# A nanobody at the arginine of a molybdate-binding protein

An arginine on a helix marks this site on the molybdate-binding periplasmic protein from Pirellulaceae. Nearby strands and loops supply a histidine, prolines and other nonpolar side chains. All structures and binding outcomes here come from computation, not experiment.

The target: MIVFESKHVLHWSIWVLTLAALLPGCLSKSRSEAPTVVILGAASTKDLLEEIAAAAQKTLDSPTKIEISTGPSHALAQQILSGAPADIYVSANRRWAQAIVDADLASESIHWLANSIVVIVPADSPLQIDRLEDLTSDQVKRVAIAGENVPAGIYSKQALTYYQLWQPLSDSGKIIRGHDVRSTLAYAERGEVDAAIVYATDARLTDSVRVIARFAPASHSPIVYPLVRMRSGSDASEQIYQFFQGSEAQEIAQRYGFQALAFDPEKE

The starting nanobody: QVQLQESGGGLVQAGGSLRLSCAASGSSFRGAIFTWYRQAPGKQREWVATMLSETVLYYASSVEGRFTLSRDNAKNTVYLQMNSLKPEDTAVYYCNLDPGFKDYWGQGTQVTVSS

Folding the sequences together gives this model.
Amino acid sequence: MIVFESKHVLHWSIWVLTLAALLPGCLSKSRSEAPTVVILGAASTKDLLEEIAAAAQKTLDSPTKIEISTGPSHALAQQILSGAPADIYVSANRRWAQAIVDADLASESIHWLANSIVVIVPADSPLQIDRLEDLTSDQVKRVAIAGENVPAGIYSKQALTYYQLWQPLSDSGKIIRGHDVRSTLAYAERGEVDAAIVYATDARLTDSVRVIARFAPASHSPIVYPLVRMRSGSDASEQIYQFFQGSEAQEIAQRYGFQALAFDPEKE
Amino acid sequence: QVQLQESGGGLVQAGGSLRLSCAASGSSFRGAIFTWYRQAPGKQREWVATMLSETVLYYASSVEGRFTLSRDNAKNTVYLQMNSLKPEDTAVYYCNLDPGFKDYWGQGTQVTVSS
């Protein structure tokens, strides 16, 4: 009993191939259909980014979810270079933004903000620490500085080297490395170190520390925060990126103590 | 395809003044970082001054109070006004422009300060 299956088998195979060819295209979603903007930002920009993003949310023509993750700029750059999704990246130095640009992952990059570094101590510290040179005093056991690839750590090493303090502090084993500048701040806030080096903007966020010294501008590279728009960024990210360059974002940044560098008068 | 053209160098007696210009062509550089460097014979290139914005200006300690940065956005030109010049200011002066993507260098302009 042999049935003529050749026509039915070919007909069935044609239908199966036709269905298979249609399914992948119909189920595919494009990135432009997702209403989420992902911002990866330097740890020092956490509070600023949260406030600016909330303000930007109010001005958008359509619902958009804004997701913010902050951390050390070098780690965020490595995540992006390894394929992590991001629409906007904010670095605390030019080096880590340049890594994204050199990988051809940026559609735009501008110099957005400036800052400065300061030496802080716990607000209730009993130590007589009044000058940069006092960091090498026997009374100072632990100095918190962000990690060697973290922008705040890089700037701190440059500045301490200029004052001839880096090698003595390093050789004496006093340096405690922070994961990022905010964990570095937290060591000082909790009294776990005798001094720390952080941004002036970080020091403004808390009464648990006091500033005892500043660094001459010539002692380090200019502290610049590039604002990077990713090439893979959604269409929604353009409005957010432009809002960050507008007058409202500039006013917010100045309240946190940042110096705003980029200004687009067409966004007023 | 940004190009930088430096000018304003020359020979001047100590105590004199020069104004260096760096004119950009090929794009606007509003919001760009502008830096002057200099290199004397047999020495490493040294940083002179940086403009982050029209109001955020940094100077090397050796030139602070004598040199002044300014810009003319309509001409896409930045300036270094050099007053009270000293023989140790003798160098080739280079401008660097960083608009946020790639930095650009001028060819340099010679400044010679005689005693």

Numbering is sequential along each chain, with no antibody scheme. Mutations are always in the binder, and each mutant is built from and compared with the best design so far, called the reference.

## The CDR3 aspartate and the CDR2 face

Is Y59R/D98Y harmful or helpful? Very harmful, the prediction says. The binder's Asp98 forms a salt bridge with target Arg94 and a hydrogen bond to target His111, while its Tyr59 only grazes target Ala218. The mutant cannot be placed reliably, so blaming the lost charge is only an inference.

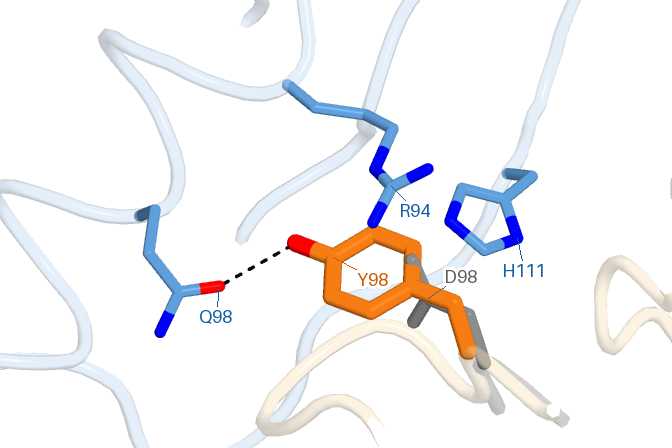
D98Y near target Arg94, Gln98 and His111, with the old side chain gray, the new one orange and target residues blue. Dashes in these pictures mark polar contacts in a single prediction; the text goes by what most predictions agree on, which may be fewer bonds.

What's the likely effect of Y58N? Likely no real change in binding. The CDR2 tyrosine lies against target Pro217 and Pro222, and asparagine keeps only Pro217, so the ring seems dispensable.

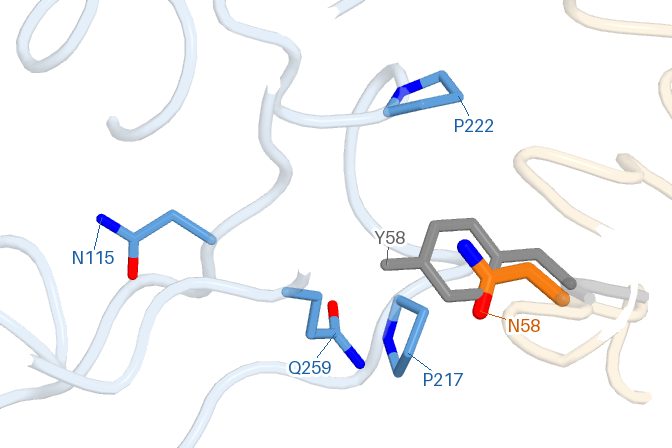
Y58N with target Pro217, Pro222 and Gln259.

Does D98L/F101I gain or lose affinity? It is predicted to lose a great deal. Leu98 touches target Arg94 and His111, but its side chain can neither pair charges nor hydrogen-bond. Ile101 meets target Gln98 but loses Phe101's backbone hydrogen bond to it and contacts with target Val101 and Glu108. The pose shifts.

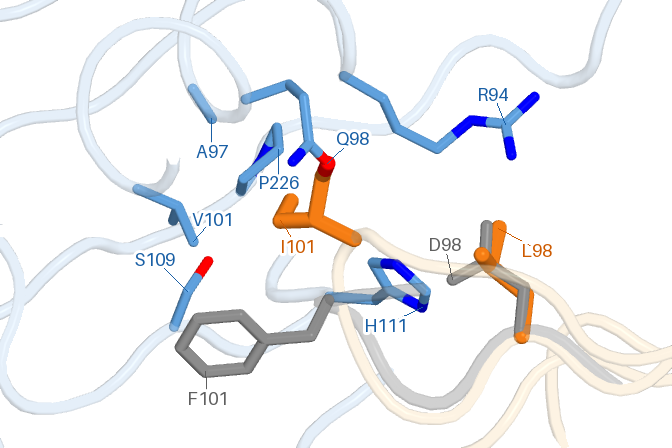
F101I/D98L with target Arg94, Gln98 and His111, the old binder laid onto the new pose.

Gain, loss or no change from L52F? A large predicted loss. Leu52 in CDR2 nestles among target Pro222, Val224 and Leu261. Phenylalanine is also hydrophobic, yet yields no dependable pose, suggesting that shape matters on this patch.

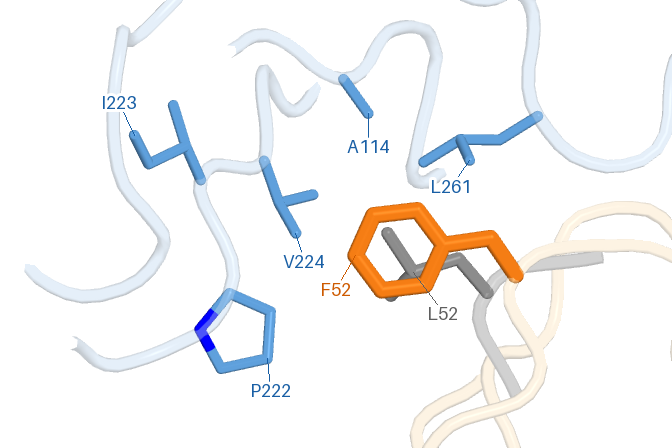
L52F beside target Pro222, Val224 and Leu261.

What does Y58K/D98L do to affinity? It reduces it, in the model. Lys58 exchanges the proline contacts for a hydrogen bond to target Gln259, while Leu98 again gives up the salt bridge and the pose moves.

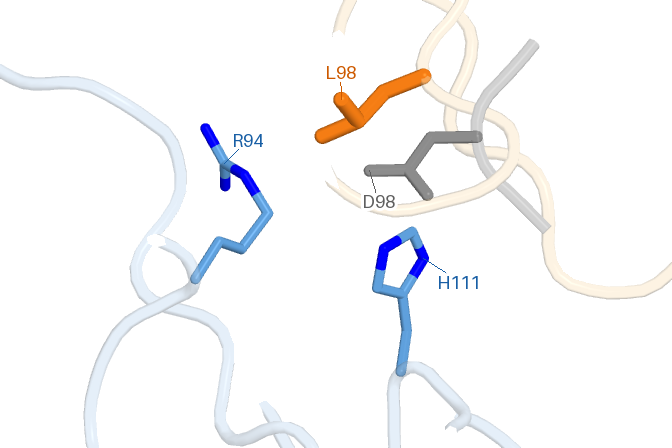
D98L with target Arg94 and His111.

True or false: would V56Y/F101L cost some binding? False; it is predicted to gain. In CDR2, Tyr56 keeps valine's contact with target Gln259. Leu101 retains the backbone bond to target Gln98 and settles among target Arg94, Ala97, Val101, Ser109, His111 and Pro226. This fuller fit may explain the gain, though neither mutation is tested alone. Both enter the reference.

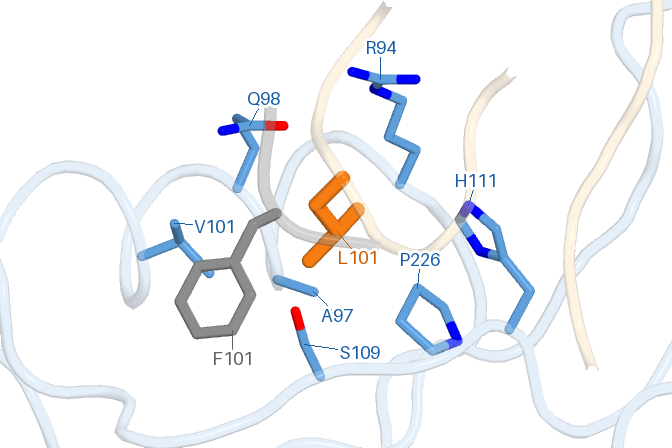
F101L among target Arg94, Ala97, Val101, His111 and Pro226.

## The CDR1 edge and its CDR2 and CDR3 neighbors

Is Y56E/D98S harmful or helpful? Very harmful to predicted binding. Glu56 still touches target Gln259, and Ser98 still hydrogen-bonds to target His111, but serine offers target Arg94 no charge. In CDR1, Arg30 also loses its hold on target Ile110 and Gln245.

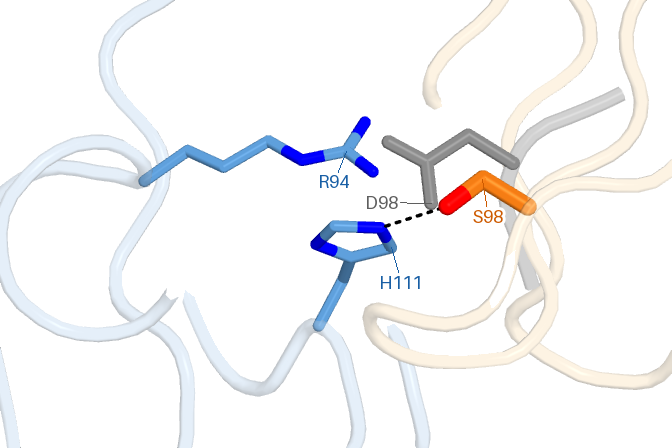
D98S with target Arg94 and His111.

What's the likely effect of G31P/L52Y? Likely a large loss in binding. Gly31 in CDR1 only skims the target, whereas proline reaches target Phe263. Tyr52 keeps leucine's contacts with target Pro222 and Val224 and meets Leu261. However, the binder's Arg30 loses target Ile110, Gln245 and Asp264, perhaps because proline constrains its loop.

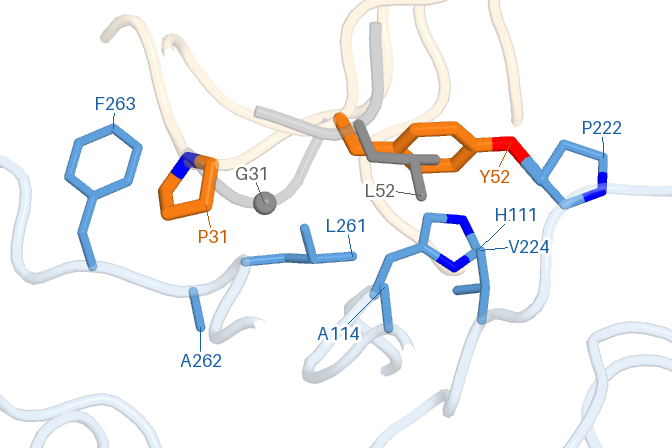
L52Y/G31P with target Pro222, Val224, Leu261 and Phe263.

Does Y59W gain or lose affinity? Neither; predicted affinity is about the same. Both rings merely brush target Ala218, so this CDR2 position appears peripheral.

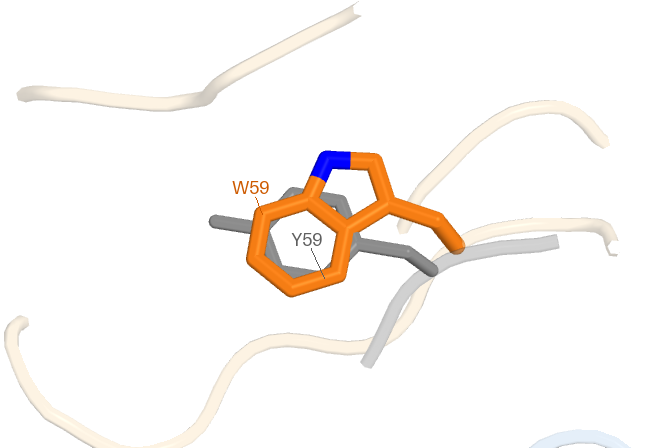
Y59W, with no target residue close enough to draw.

Gain, loss or no change from G31K/L52Q? A large computed loss. Lys31 hydrogen-bonds to target Gln245, while neighboring Arg30 loses that bond and its packing with target Ile110 and Asp264. Gln52 bonds to the backbone of target Ile223 and touches Leu261, but leaves Pro222 and Val224. New hydrogen bonds apparently do not repay these losses.

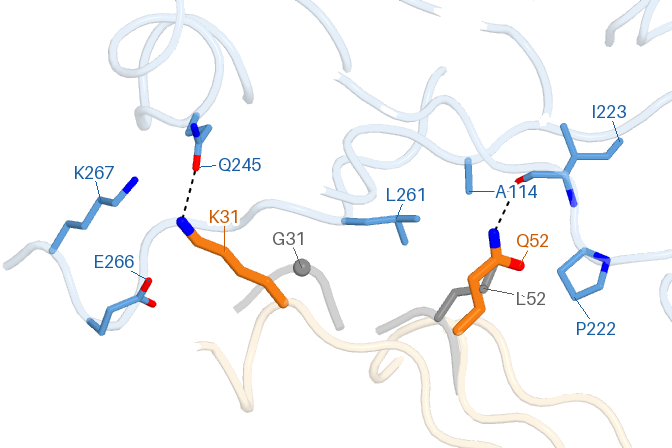
L52Q/G31K with target Pro222, Ile223, Gln245 and Leu261.

What does L52M/D98H do to affinity? It sharply reduces the predicted affinity. Met52 still covers the target's nonpolar patch. His98 hydrogen-bonds to target Arg94 but lacks aspartate's negative charge, and CDR3 loses its backbone bonds to target Ser109 and Gln98. Histidine is the likelier cause, though it is not isolated.

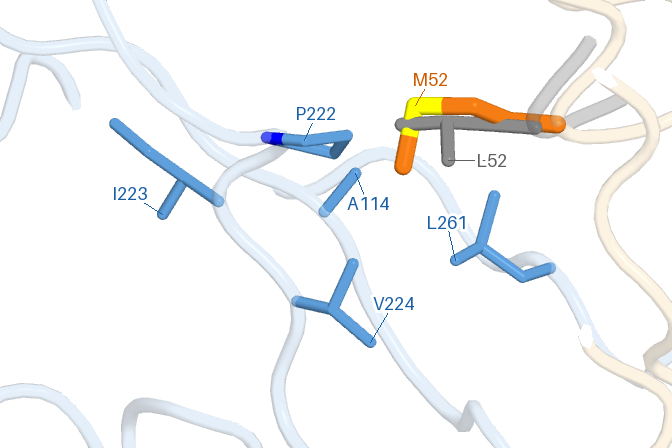
L52M beside target Pro222, Val224 and Leu261.

True or false: would G31L/L101F cost some binding? True, a loss is predicted. Leu31 touches target Ala262, and Arg30 again loses target Ile110, Gln245 and Asp264. Phe101 keeps target Val101 and Ser109 but lies toward Ala106 and Glu108, abandoning leucine's contacts with Arg94, Ala97, His111 and Pro226. Either change could be responsible.

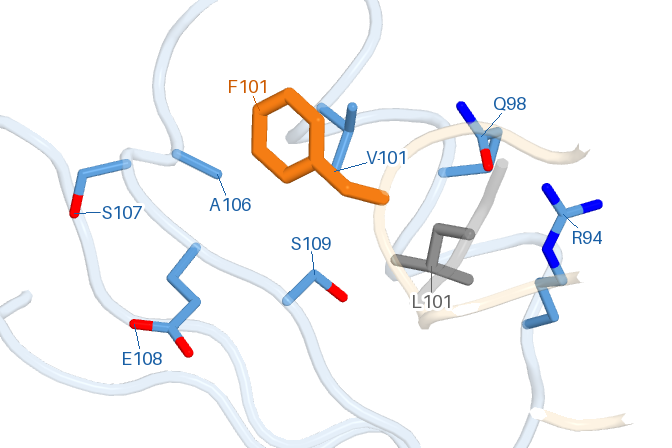
L101F with target Val101, Ala106, Glu108 and Ser109.

## Along CDR3 and across to CDR2

Is Y56L/G100K harmful or helpful? Neither, by prediction. Leu56 touches target Gln259 as tyrosine does. Lys100 loses glycine's backbone bond to target Ser109, but Asp98 gains a backbone bond to target His111, which may compensate.

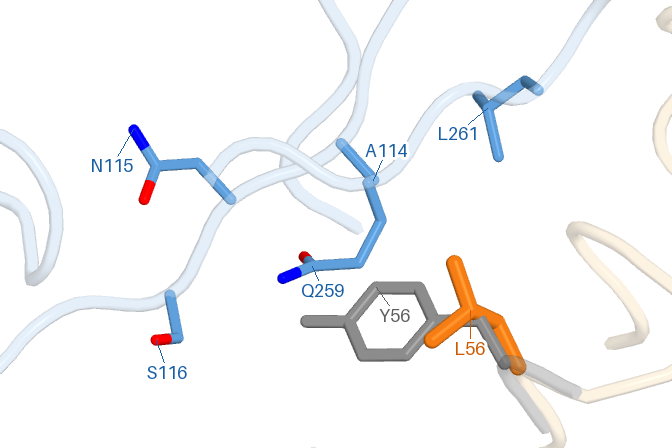
Y56L with target Ala114, Gln259 and Leu261.

What's the likely effect of D98G? Likely a large loss in binding. Glycine bonds to target His111 through its backbone, but the salt bridge to target Arg94 vanishes and the pose shifts. This single mutation shows that the prediction depends on Asp98, probably for its charge, which every replacement tried removes.

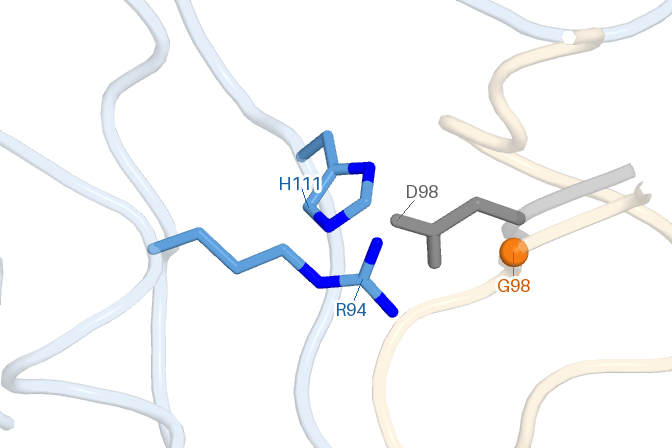
D98G with target Arg94 and His111.

Does L101V gain or lose affinity? It is predicted to gain. The binder's smaller valine keeps contact with target Arg94, Ala97, Val101 and Pro226, and adds a backbone bond to His111 alongside the one to Gln98. It may let the loop sit closer. Valine enters the reference.

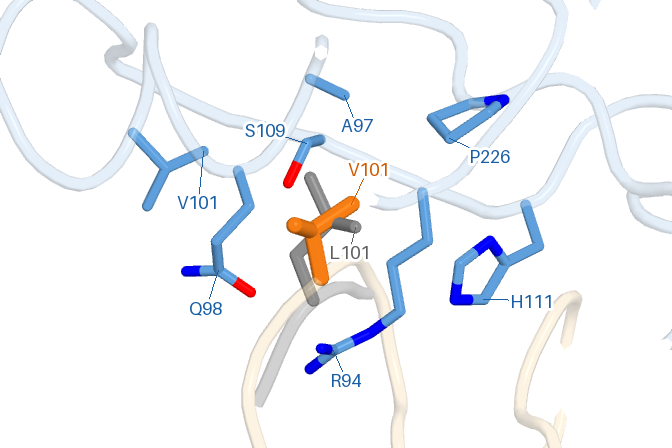
L101V among target Arg94, Ala97, Gln98, His111 and Pro226.

Gain, loss or no change from Y58F/D103I? A predicted loss. Phe58 rests against target Pro217 as tyrosine does. Asp103 in CDR3 also forms a salt bridge with target Arg94, which isoleucine can only touch. Since position 58 tolerates asparagine, the missing charge is the more plausible cause.

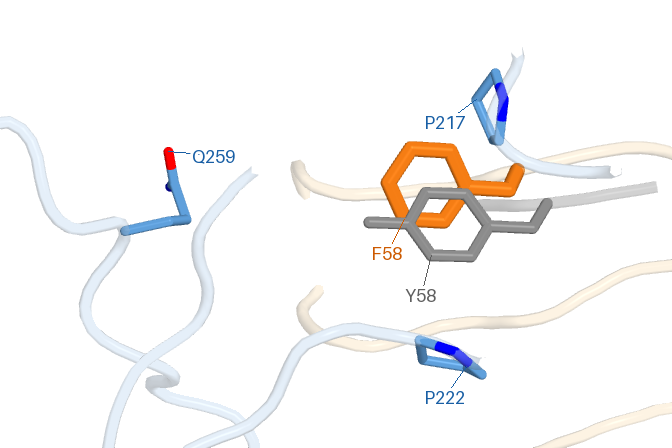
Y58F with target Pro217, Pro222 and Gln259.

What does P99W/V101L do to affinity? It raises it, in the model. Pro99 only grazes target Ser109, Ile110 and His111, and Trp99 finds no lasting partner. Leu101 regains packing with target Ser109 and His111, and bonds through its backbone to Arg94 and Gln98. Because leucine trails valine when proline is present, tryptophan seems to contribute, although its contacts do not show how. Both mutations are kept.

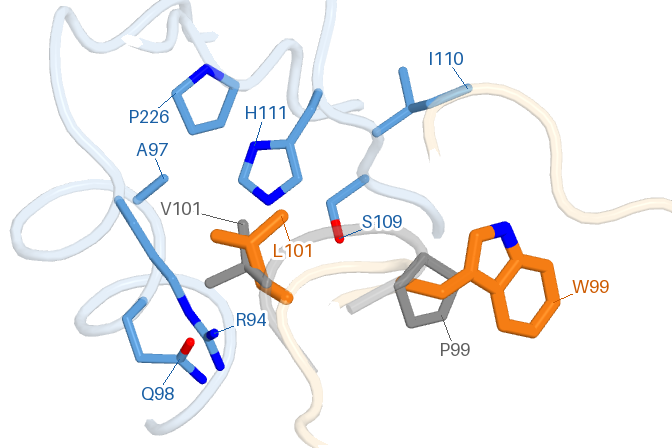
V101L/P99W with target Arg94, Gln98, Ser109, His111 and Pro226.

## The whole interface

The best design carries V56Y/P99W/F101L relative to the start. Its predicted binding is far better, and its interface is modelled with confidence.

Its sequence: QVQLQESGGGLVQAGGSLRLSCAASGSSFRGAIFTWYRQAPGKQREWVATMLSETYLYYASSVEGRFTLSRDNAKNTVYLQMNSLKPEDTAVYYCNLDWGLKDYWGQGTQVTVSS

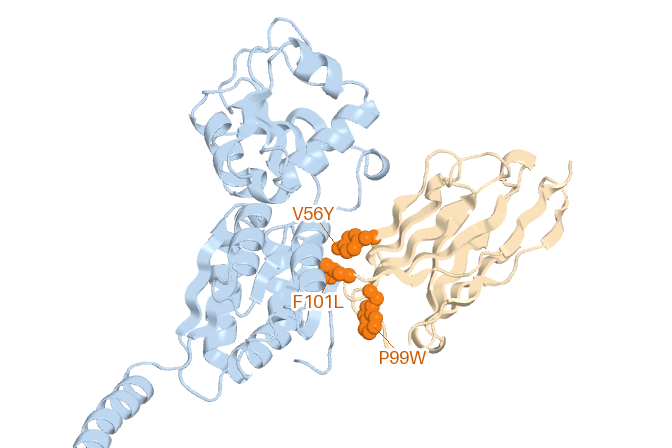
The final complex, with the target pale blue, the binder pale orange and side chains that differ from the start as orange spheres.

The predictions favor negative charge facing target Arg94. Binder Asp98 has the strongest support and also engages target His111; Asp103 probably helps. At binder position 101 they favor leucine or valine, fitted among target Arg94, Ala97 and Pro226 with a backbone bond to Gln98. Phenylalanine there lies less snugly, and isoleucine appears only in a poorly rated double mutant. Trp99 is favored alongside Leu101, for reasons that remain unclear.

Against target Pro222, the predictions favor binder Leu52. They also favor Gly31, perhaps because it leaves Arg30 free to reach target Ile110, Gln245 and Asp264, although position 31 is never changed alone. Binder positions 56, 58, 59 and 100 tolerate some variation. The changes to avoid are removing the charges around target Arg94, putting an aromatic ring at binder position 52 and, less certainly, adding a side chain at position 31.